# Mutating an antibody Fv against a Clostridium GIY-YIG domain protein

The target was a GIY-YIG domain protein from Clostridium: MKIKVIGIYGIEDVETGNIYVGQSTDIGKRWSNHDSFLKAGKHKYKKLQEAYNLDCKRIKYTILEECSREKLQEREEFWMEYVKKIDGWTLINKQPYGGVNKKVTDTSNMKKAQQGANNGNCKYDIEIIIEIKEMINMGLSNTEISKKTGINRNYISQIRTGQKWSCMNILPI

The starting Fv, numbered sequentially along each chain, was: VH: EVKLLESGGGLVKPGGSLKLSCTASGISISSAVYSWVRQIPEKRLEWVASIWRSGDTDYPDSVAGRFTISRDNVRNILYLQMSSLRSEDTALYYCARGIKLEYWGQGTLVTVSS VL: DIVMTQAAFSNPVTLGTSASISCRSTKSLVYANGVIQLYWYLQKPGQSPQLLIYQLKNRASGVPNRFSSSGSGTDFTLRISRVEAEDVGVYYCAQRFKTPITFGGGTKLEIK

Predicted structure:
Amino acid sequence: MKIKVIGIYGIEDVETGNIYVGQSTDIGKRWSNHDSFLKAGKHKYKKLQEAYNLDCKRIKYTILEECSREKLQEREEFWMEYVKKIDGWTLINKQPYGGVNKKVTDTSNMKKAQQGANNGNCKYDIEIIIEIKEMINMGLSNTEISKKTGINRNYISQIRTGQKWSCMNILPI
Amino acid sequence: EVKLLESGGGLVKPGGSLKLSCTASGISISSAVYSWVRQIPEKRLEWVASIWRSGDTDYPDSVAGRFTISRDNVRNILYLQMSSLRSEDTALYYCARGIKLEYWGQGTLVTVSS
Amino acid sequence: DIVMTQAAFSNPVTLGTSASISCRSTKSLVYANGVIQLYWYLQKPGQSPQLLIYQLKNRASGVPNRFSSSGSGTDFTLRISRVEAEDVGVYYCAQRFKTPITFGGGTKLEIK
């Protein structure tokens, strides 16, 4: 069964500390959409697009908090304010109150991005990918990782060699 | 908000059995590796069981054959079935999430005494 | 099993100064890929443990940059610059290089 990650995430240019804070009921799908727009040169936030164009490894995706659906708006607002206080981060979102009223934001692009993600080939929850990358960093073999996750060895090999998920630098929570 | 809440601790005689529960909210019990870690008050932490995403389990020699970690993915509950309990099993038992043990519950106390 | 050793107490420190906590392992924690499998946890009074640092030098989410960790394959140091009152508690090192996961005995940090 595919496990969706619900919560608050950050997309950061690691060289400047410019960070976008977002929320989603399916973070893995949302990140796939962000990555697709970055690859196409069409990402909404110019500072992230410029960083990506220089070196895609500068763009780092982080889960800031996993939370329930009903808490998303509240927690997004909290993280946007909190990020402003953290030395080394610069919030690049334009909304002053964390999306309390989202009609001003580009809702047609949001719907289009969600449709693109639904048509995409992202079949695995982001938490599984994070766990696999952590196990790779522990020095576990593809066979060991496959035994503990239930994920096909060849897919794990593709993650290890950078054929998949290479420009999504995912921090563990 | 991610929360882990342990329950089922209590007083038990040597040789007895006890089943601990850890209820997860805000997060799925099947989405990561989960572990039980115990602590004798003001003393060393000791890992006692893990259940991986696939259902694969690991135990240290100190509890192997006596403790069984399991889960109910529908109810979102992690379990530790303990049997043949000894006085040295007296501890505060935490459930914890992830390879890095990044989320911990508050613990449930197990006392093994005659 | 890999044994992790810590002193039970650090010297009390003055607020705003730095503190260091040592940890030693009986075996090298360095994997072939160069990653060092050392972890630090803080247990504040009355609370459960919380992750501070993973794989020797990476700070967990929300951990201030005044916390840092360094070391060799068997000797490790957690350094806290500008100690604050909220840093009081017991600091545990742990290894995940080889099963079973093992923890040090903990080092209590006290403020003068």
């Amino acid at each position: 069964m595919k496990i969706k990650v619900i919560g608050i995430y950050g997309i950061e240019d690691v060289e400047t500390g410019n960070i976008y804070v977002g929320q989603s009921t399916d973070i893995g799908k949302r990140w796939s959409n962000h990555d697709s727009f970055l690859k196409a040169g069409k990402h909404k936030y110019k500072k992230l697009q410029e960083a990506y164009n220089l070196d895609c490894k500068r763009i780092k995706y982080t889960i800031l908090e996993e939370c329930s659906r009903e808490k998303l708006q509240e927690r997004e607002e909290f993280w946007m304010e909190y990020v402003k206080k953290i030395d080394g981060w610069t919030l690049i979102n334009k909304q002053p109150y964390g999306g309390v009223n989202k009609k001003v934001t580009d809702t047609s692009n949001m719907k289009k991005a969600q449709q693109g993600a639904n048509n995409g080939n992202c079949k695995y929850d982001i938490e599984i990918i994070i766990e696999i990358k952590e196990m790779i960093n522990m020095g576990l073999s593809n066979t060991e990782i496959s035994k503990k996750t239930g994920i096909n060895r060849n897919y794990i090999s593709q993650i290890r060699t950078g054929q998949k998920w290479s420009c999504m630098n995912i921090l563990p929570i | 908000e991610v929360k882990l809440l342990e329950s089922g601790g209590g007083l038990v005689k040597p040789g007895g059995s006890l089943k601990l529960s850890c209820t997860a909210s805000g997060i799925s019990i099947s989405s990561a590796v989960y572990s039980w870690v115990r602590q004798i008050p003001e003393k060393r932490l000791e890992w006692v069981a893990s259940i991986w995403r696939s259902g694969d389990t690991d135990y240290p020699d100190s509890v192997a054959g006596r403790f069984t970690i399991s889960r109910d993915n529908v109810r979102n509950i992690l379990y530790l079935q303990m049997s043949s309990l000894r006085s040295e099993d007296t501890a505060l038992y935490y459930c914890a999430r992830g390879i890095k043990l990044e989320y911990w519950g508050q613990g449930t106390l197990v006392t093994v005494s005659s | 099993d890999i044994v992790m050793t810590q002193a039970a107490f650090s010297n009390p420190v003055t607020l705003g100064t730095s503190a260091s906590i040592s940890c030693r392992s009986t075996k090298s924690l360095v994997y072939a890929n160069g990653v060092i499998q050392l972890y630090w946890y803080l247990q504040k009074p009355g609370q459960s443990p919380q992750l501070l640092i993973y794989q020797l030098k990476n700070r967990a989410s929300g951990v201030p940059n005044r916390f840092s960790s360094s070391g060799s394959g068997t000797d490790f140091t957690l350094r806290i610059s500008r100690v604050e009152a909220e840093d009081v508690g017991v600091y545990y090192c742990a290894q995940r290089f080889k099963t079973p996961i093992t923890f040090g005995g903990g080092t209590k940090l006290e403020i003068k």

Every statement about binding here came from a computed assessment of a predicted structure, and nothing was measured.

## 1. Heavy-chain I99H

Heavy-chain Ile99, in CDR-H3, packed against target Glu131, Glu134, Met135 and Met138. Given I99H, the model expected diminished binding, so the starting design remained the current lead. The variant could not be placed reliably, leaving its contacts unknown. A polar ring was probably a poor substitute for a branched hydrocarbon beside the methionines.

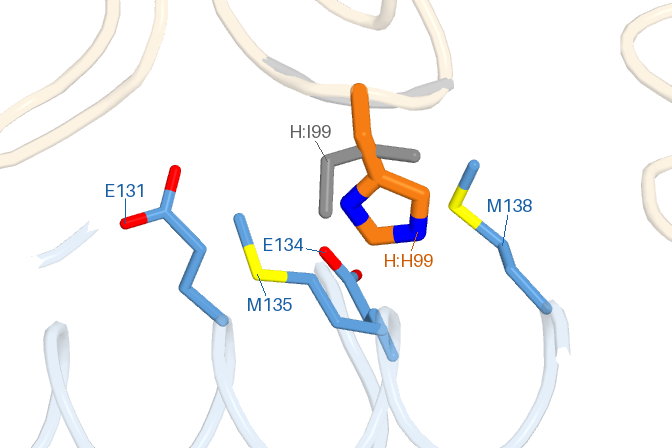
Heavy-chain I99H is overlaid on the earlier pose, with the old side chain gray, the new one orange and target Glu131, Glu134, Met135 and Met138 blue. The close-ups each come from a single predicted structure, whose polar contacts are dashed; the discussion ignores those that don't recur across predictions.

## 2. Heavy-chain D58Y

Heavy-chain Asp58, in CDR-H2, formed a salt bridge with target Lys148. The prediction classed D58Y as affinity-reducing, and it was dropped. No dependable structure emerged, but a neutral tyrosine cannot make that salt bridge, which may explain the loss.

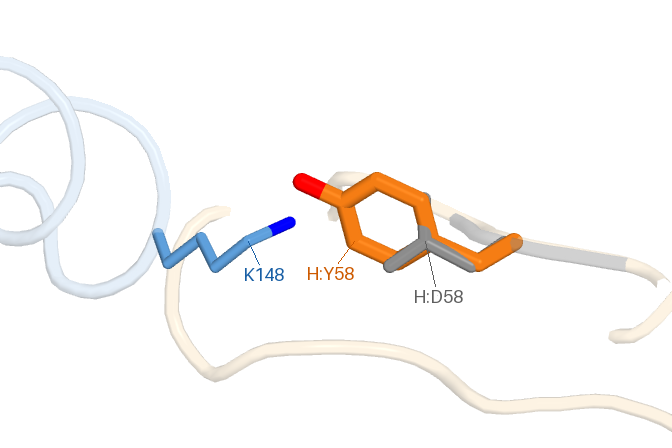
Heavy-chain D58Y is overlaid on the earlier pose beside target Lys148.

## 3. Heavy-chain S28T and I99R

Heavy-chain Ser28, in CDR-H1, only grazed target Ile3, whereas heavy-chain Ile99 lay along the target helix from Glu131 to Met138. With S28T and I99R, the complex was predicted to be less stable, and neither was kept. The binding geometry was uncertain. Arginine might seem suited to the nearby glutamates, but this result and the histidine variant suggested that nonpolar packing mattered more.

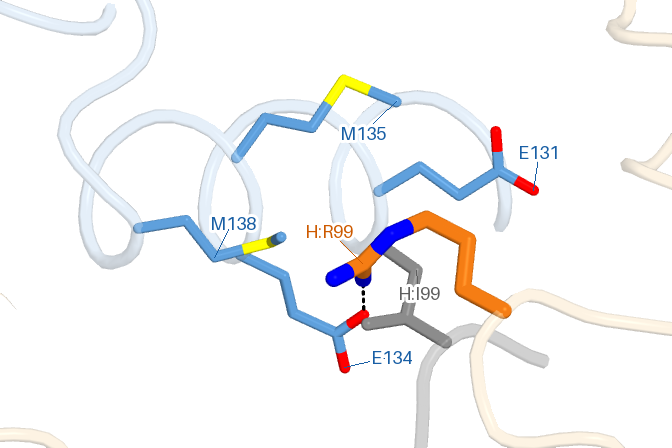
Heavy-chain I99R is shown with target Glu131, Glu134, Met135 and Met138.

## 4. Heavy-chain R53L and Y103V

Heavy-chain Arg53, in CDR-H2, rested on target Ile128 and shared a backbone-to-backbone hydrogen bond with target Lys148. Heavy-chain Tyr103, in CDR-H3, scarcely reached target Ile173. The R53L/Y103V variant showed roughly unchanged predicted binding, and the current lead stood.

Leucine kept both contacts and added packing on target Thr149, while valine made no lasting contact. As the Fv shifted, heavy-chain Ser31 lost target Ile3 and Glu127, but heavy-chain Ile27, Ala32 and Lys100 gained packing on target Glu127, Glu131 and Glu134, respectively. These changes may have cancelled out.

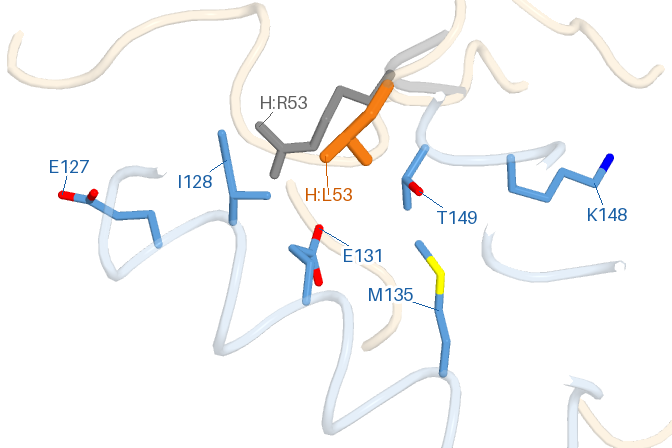
Heavy-chain R53L is shown with target Ile128, Glu131, Lys148 and Thr149.

## 5. Heavy-chain I99R and light-chain Y54I

This variant again replaced heavy-chain Ile99 on the target helix, together with light-chain Tyr54, a framework residue that brushed target Leu171 and Pro172. Given these mutations, the model expected weaker binding, and both were discarded. No trustworthy pose resulted. Arginine was never tried alone here, but its presence in both unfavorable pairs made it the likelier cause.

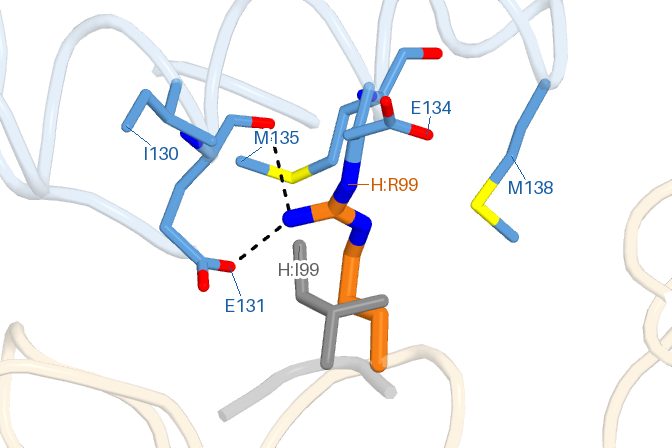
Heavy-chain I99R is shown with target Ile130, Glu131, Glu134, Met135 and Met138.

## 6. Heavy-chain S54N and light-chain R96Y

Heavy-chain Ser54, in CDR-H2, hydrogen-bonded to the backbone of target Lys147 and Lys148 and packed against target Lys148 and Thr149. Light-chain Arg96, in CDR-L3, made slight contact with target Met138. The pair was computed to be affinity-reducing and was not retained. Its contacts could not be established. Asparagine may have crowded the target backbone, although the light-chain mutation could also have been responsible.

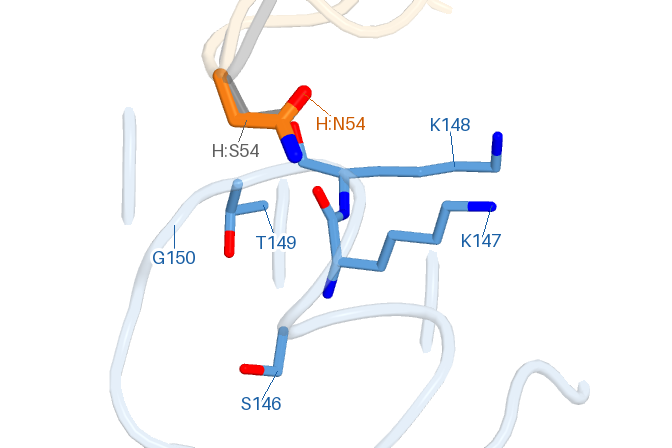
Heavy-chain S54N is overlaid on the earlier pose beside target Ser146 through Gly150.

## 7. Heavy-chain S54K and light-chain Y31W

Lysine replaced the same serine beside the target backbone, while tryptophan replaced light-chain Tyr31, a CDR-L1 residue lying against target Met138 and Gly139. With both mutations, the modelled complex was less stable, and the current lead was unchanged. The Fv had no convincing placement. Both side chains grew, and the lysine brought positive charge toward target Lys147 and Lys148, so crowding or repulsion was plausible.

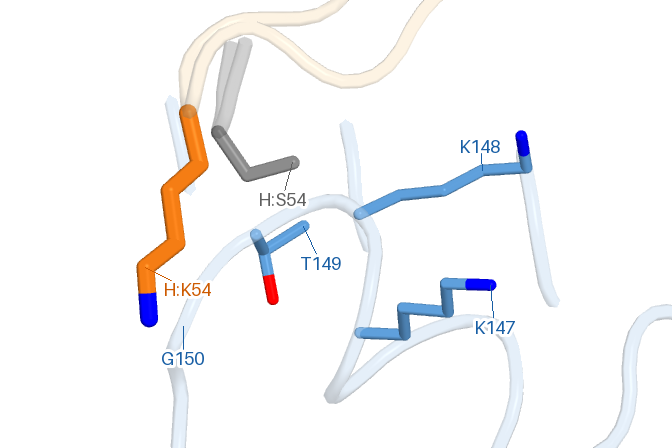
Heavy-chain S54K is shown with target Lys147, Lys148, Thr149 and Gly150.

## 8. Heavy-chain W52T and R97Y

Heavy-chain Trp52, in CDR-H2, packed against target Met135 and Lys148, and heavy-chain Arg97, in CDR-H3, formed a salt bridge with target Glu127. The W52T/R97Y variant showed poorer predicted binding and was set aside. Its structure was too uncertain to interpret. Losing either the broad aromatic surface or the charge pair could have accounted for the result.

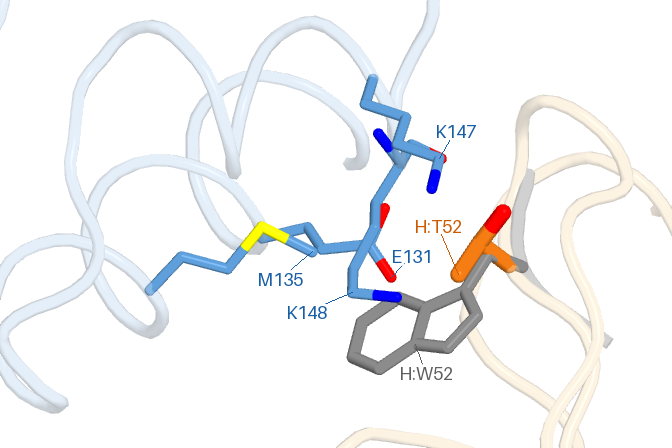
Heavy-chain W52T is overlaid on the earlier pose beside target Glu131, Met135, Lys147 and Lys148.

## 9. Heavy-chain S54A and K100R

Heavy-chain Ser54 bonded to the target backbone at Lys147 and Lys148. Heavy-chain Lys100, in CDR-H3, formed a salt bridge with target Glu134 and touched target Pro172. Given S54A and K100R, the model expected improved binding, and this variant became the current lead.

Alanine lost the serine's side-chain hydrogen bonds but kept the backbone bond to target Lys148 and the packing on Thr149. Arginine left target Pro172 and packed against Glu134 while preserving the salt bridge. The Fv moved, adding packing between heavy-chain Asp56 and target Lys148, while heavy-chain Ser31 lost target Ile3 and Glu127 and light-chain Tyr31 lost target Met138. Small size may have mattered more than a hydroxyl at heavy-chain position 54, and arginine's broad charged group may have suited the glutamate, but neither mutation was tested alone.

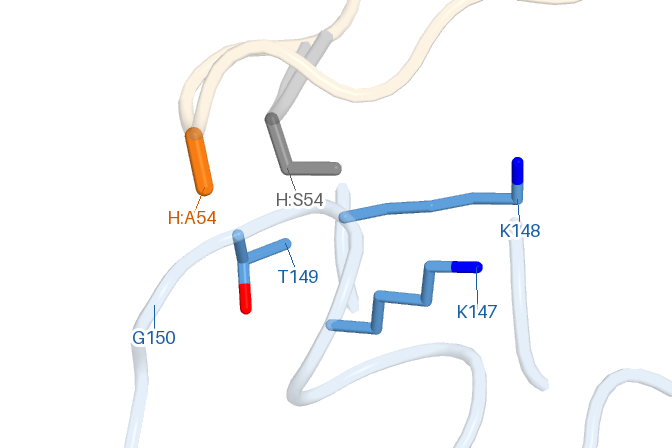
Heavy-chain S54A is shown with target Lys147, Lys148, Thr149 and Gly150.

## 10. Heavy-chain R97G and R100H

Heavy-chain Arg97 and Arg100 formed salt bridges with target Glu127 and Glu134, respectively. The prediction classed R97G with R100H as affinity-reducing, so both arginines stayed. No reliable arrangement was found. Glycine has no side chain and histidine is mostly neutral, so CDR-H3 probably lost its charge match with the acidic helix.

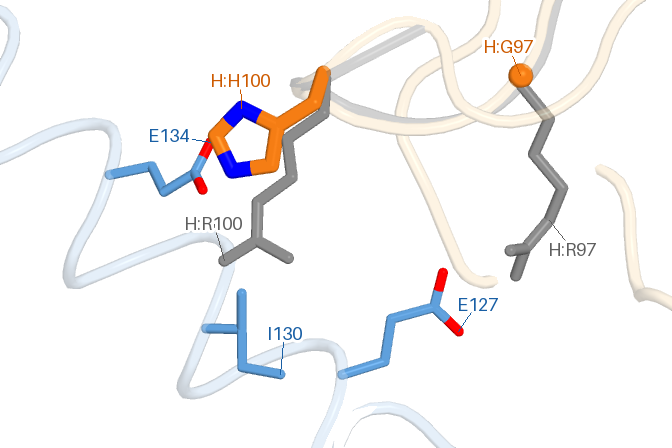
Heavy-chain R97G and R100H are overlaid on the earlier pose beside target Glu127, Ile130 and Glu134.

## 11. Light-chain Y31R

In the current lead, light-chain Tyr31 lay against target Ile136, Asn137 and Gly139, where the helix gave way to a loop. With Y31R, the complex was predicted to be more stable, and the mutation was carried forward.

The pose shifted, and arginine packed against target Asn137 and hydrogen-bonded to its backbone. The C-terminal end of a helix exposes carbonyl oxygens, which probably favored a long, positively charged hydrogen-bond donor.

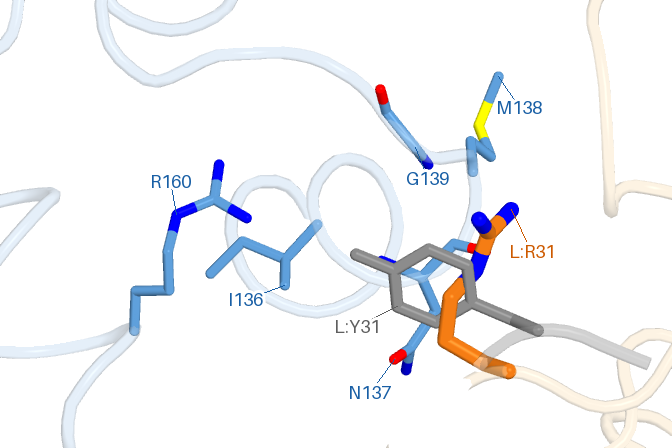
Light-chain Y31R is shown with target Ile136, Asn137, Met138, Gly139 and Arg160.

## 12. Heavy-chain R53K and light-chain R31V

Heavy-chain Arg53 now packed against target Glu131 and formed a salt bridge with it, besides contacting target Ile128 and Lys148. Light-chain Arg31 held the backbone of target Asn137. The R53K/R31V variant showed far poorer predicted binding and was rejected.

Lysine preserved those heavy-chain contacts except the packing on target Glu131. Valine touched target Asn137 but could not supply the hydrogen bond. In the altered pose, heavy-chain Val33 lost its backbone hydrogen bond to target Glu131, although heavy-chain Ile99 gained packing on target Met135. The lost hydrogen bonds were a likely cause, but the mutations' shares could not be separated.

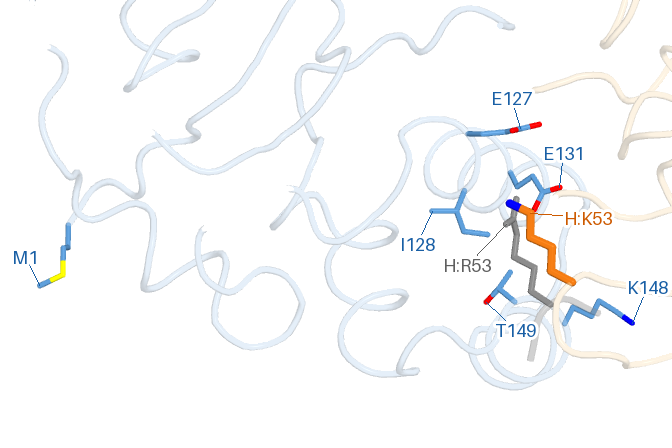
Heavy-chain R53K is shown with target Glu127, Ile128, Glu131 and Lys148.

## 13. Light-chain S61G

Light-chain Ser61, in CDR-L2, made only glancing contact with target Pro172 and Ile173. Given S61G, the model expected essentially unaltered binding, and the current lead kept its serine. Glycine made no persistent contact, consistent with a peripheral position that contributed little.

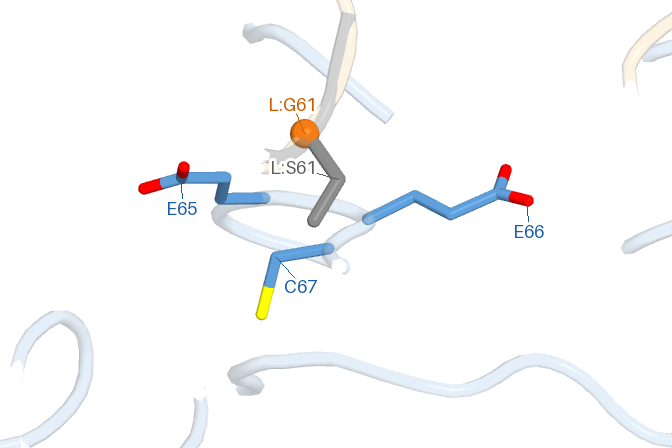
Light-chain S61G is shown with target Glu65, Glu66 and Cys67, with the earlier Fv overlaid on the new pose.

## 14. Light-chain R31N

Light-chain Arg31 both packed against target Asn137 and bonded to its backbone. R31N was computed to be affinity-reducing and was not adopted.

Asparagine kept the hydrogen bond but lost the packing. Its light-chain neighbors rearranged: Asn33 traded a bond to target Asn137 for one to the Ile136 backbone, Gln37 traded packing on target Asn137 for a bond to its backbone, and Tyr39 lost its bond to target Glu134. The hydrogen bond alone therefore seemed insufficient, and arginine's reach or charge probably counted too.

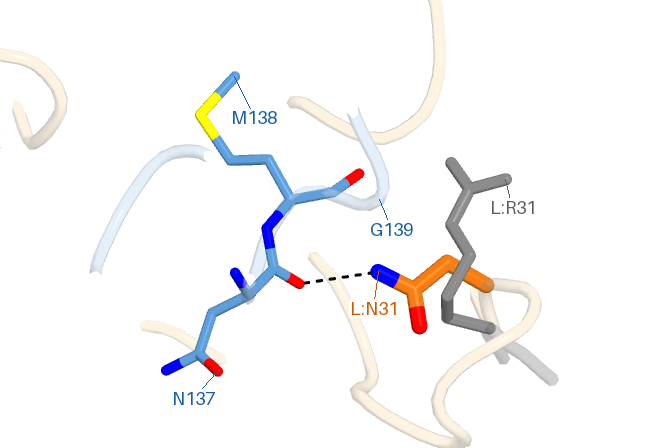
Light-chain R31N is shown with target Asn137, Met138 and Gly139, with the earlier Fv overlaid on the new pose.

## 15. Heavy-chain D56I and light-chain R31M

Heavy-chain Asp56, in CDR-H2, packed against target Lys147 and Lys148 and formed salt bridges with both, while light-chain Arg31 engaged target Asn137. With D56I and R31M, the complex was predicted to be much less stable, and neither was kept.

Isoleucine retained only the packing on target Lys147. Methionine touched target Asn137 and Met138 without a hydrogen bond, and light-chain Gln37 lost its packing on target Asn137. Nonpolar contact apparently could not replace the polar interactions, though the cost at each site was unknown.

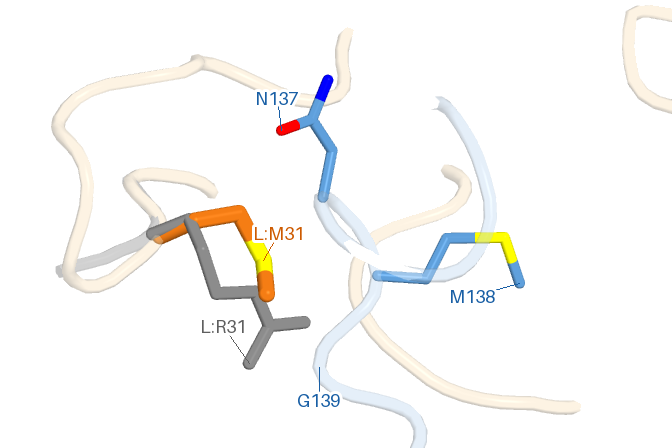
Light-chain R31M is shown with target Asn137, Met138 and Gly139, with the earlier Fv overlaid on the new pose.

## 16. Heavy-chain W52Y and light-chain I101M

Heavy-chain Trp52 rested against target Met135 and Lys148, whereas light-chain Ile101, in CDR-L3, had no consistent target contact. The W52Y/I101M variant showed better predicted binding and became the current lead.

Tyrosine kept the tryptophan's contacts, and methionine likewise left the light-chain position without a steady partner. Heavy-chain Arg53 gained a salt bridge to target Glu127, and heavy-chain Ile99 gained packing on target Met135. The smaller ring may have let its neighbors settle closer, although an indirect effect of I101M could not be excluded.

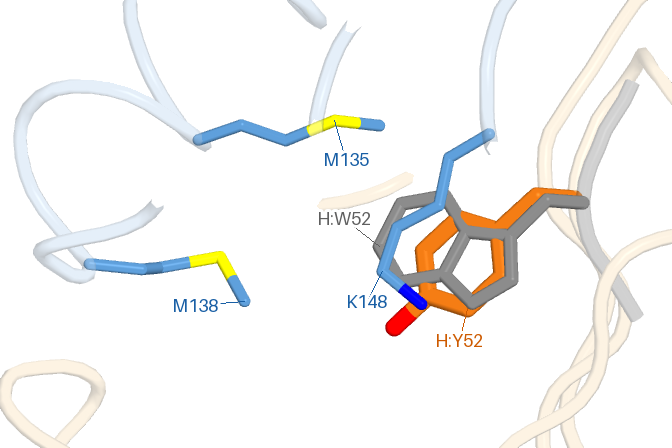
Heavy-chain W52Y is shown with target Met135, Met138 and Lys148, with the earlier Fv overlaid on the new pose.

## What the predictions favored

The best design carried heavy-chain W52Y, S54A and K100R with light-chain Y31R and I101M: VH: EVKLLESGGGLVKPGGSLKLSCTASGISISSAVYSWVRQIPEKRLEWVASIYRAGDTDYPDSVAGRFTISRDNVRNILYLQMSSLRSEDTALYYCARGIRLEYWGQGTLVTVSS VL: DIVMTQAAFSNPVTLGTSASISCRSTKSLVRANGVIQLYWYLQKPGQSPQLLIYQLKNRASGVPNRFSSSGSGTDFTLRISRVEAEDVGVYYCAQRFKTPMTFGGGTKLEIK

It was predicted to bind far better than the starting Fv, with moderate confidence in the modelled interface.

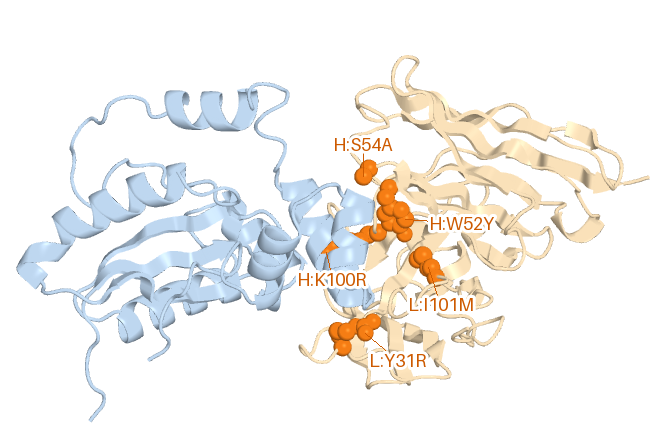
The final complex is shown with the target pale blue, the Fv pale orange and side chains that differ from the start as orange spheres.

Along the target helix, the predictions favored positive charges around a nonpolar center. Heavy-chain Arg53, Arg97 and Arg100 met the acidic stripe of target Glu127, Glu131 and Glu134, although leucine was tolerated at heavy-chain position 53 in one pair. Heavy-chain Ile99 covered target Met135 and Met138, beside an aromatic ring at heavy-chain position 52.

At target Lys147 and Lys148, they favored aspartates at heavy-chain positions 56 and 58 and a small residue at heavy-chain position 54. At the helix end around target Asn137, they favored light-chain Arg31, the only gain traced to a single mutation.

The changes to avoid, according to predictions that often involved paired mutations, were polar or charged replacements for heavy-chain Ile99, larger residues at heavy-chain position 54, loss of the ring at heavy-chain position 52, removal of charge at heavy-chain positions 56, 58, 97 and 100, and neutral substitutes for light-chain Arg31.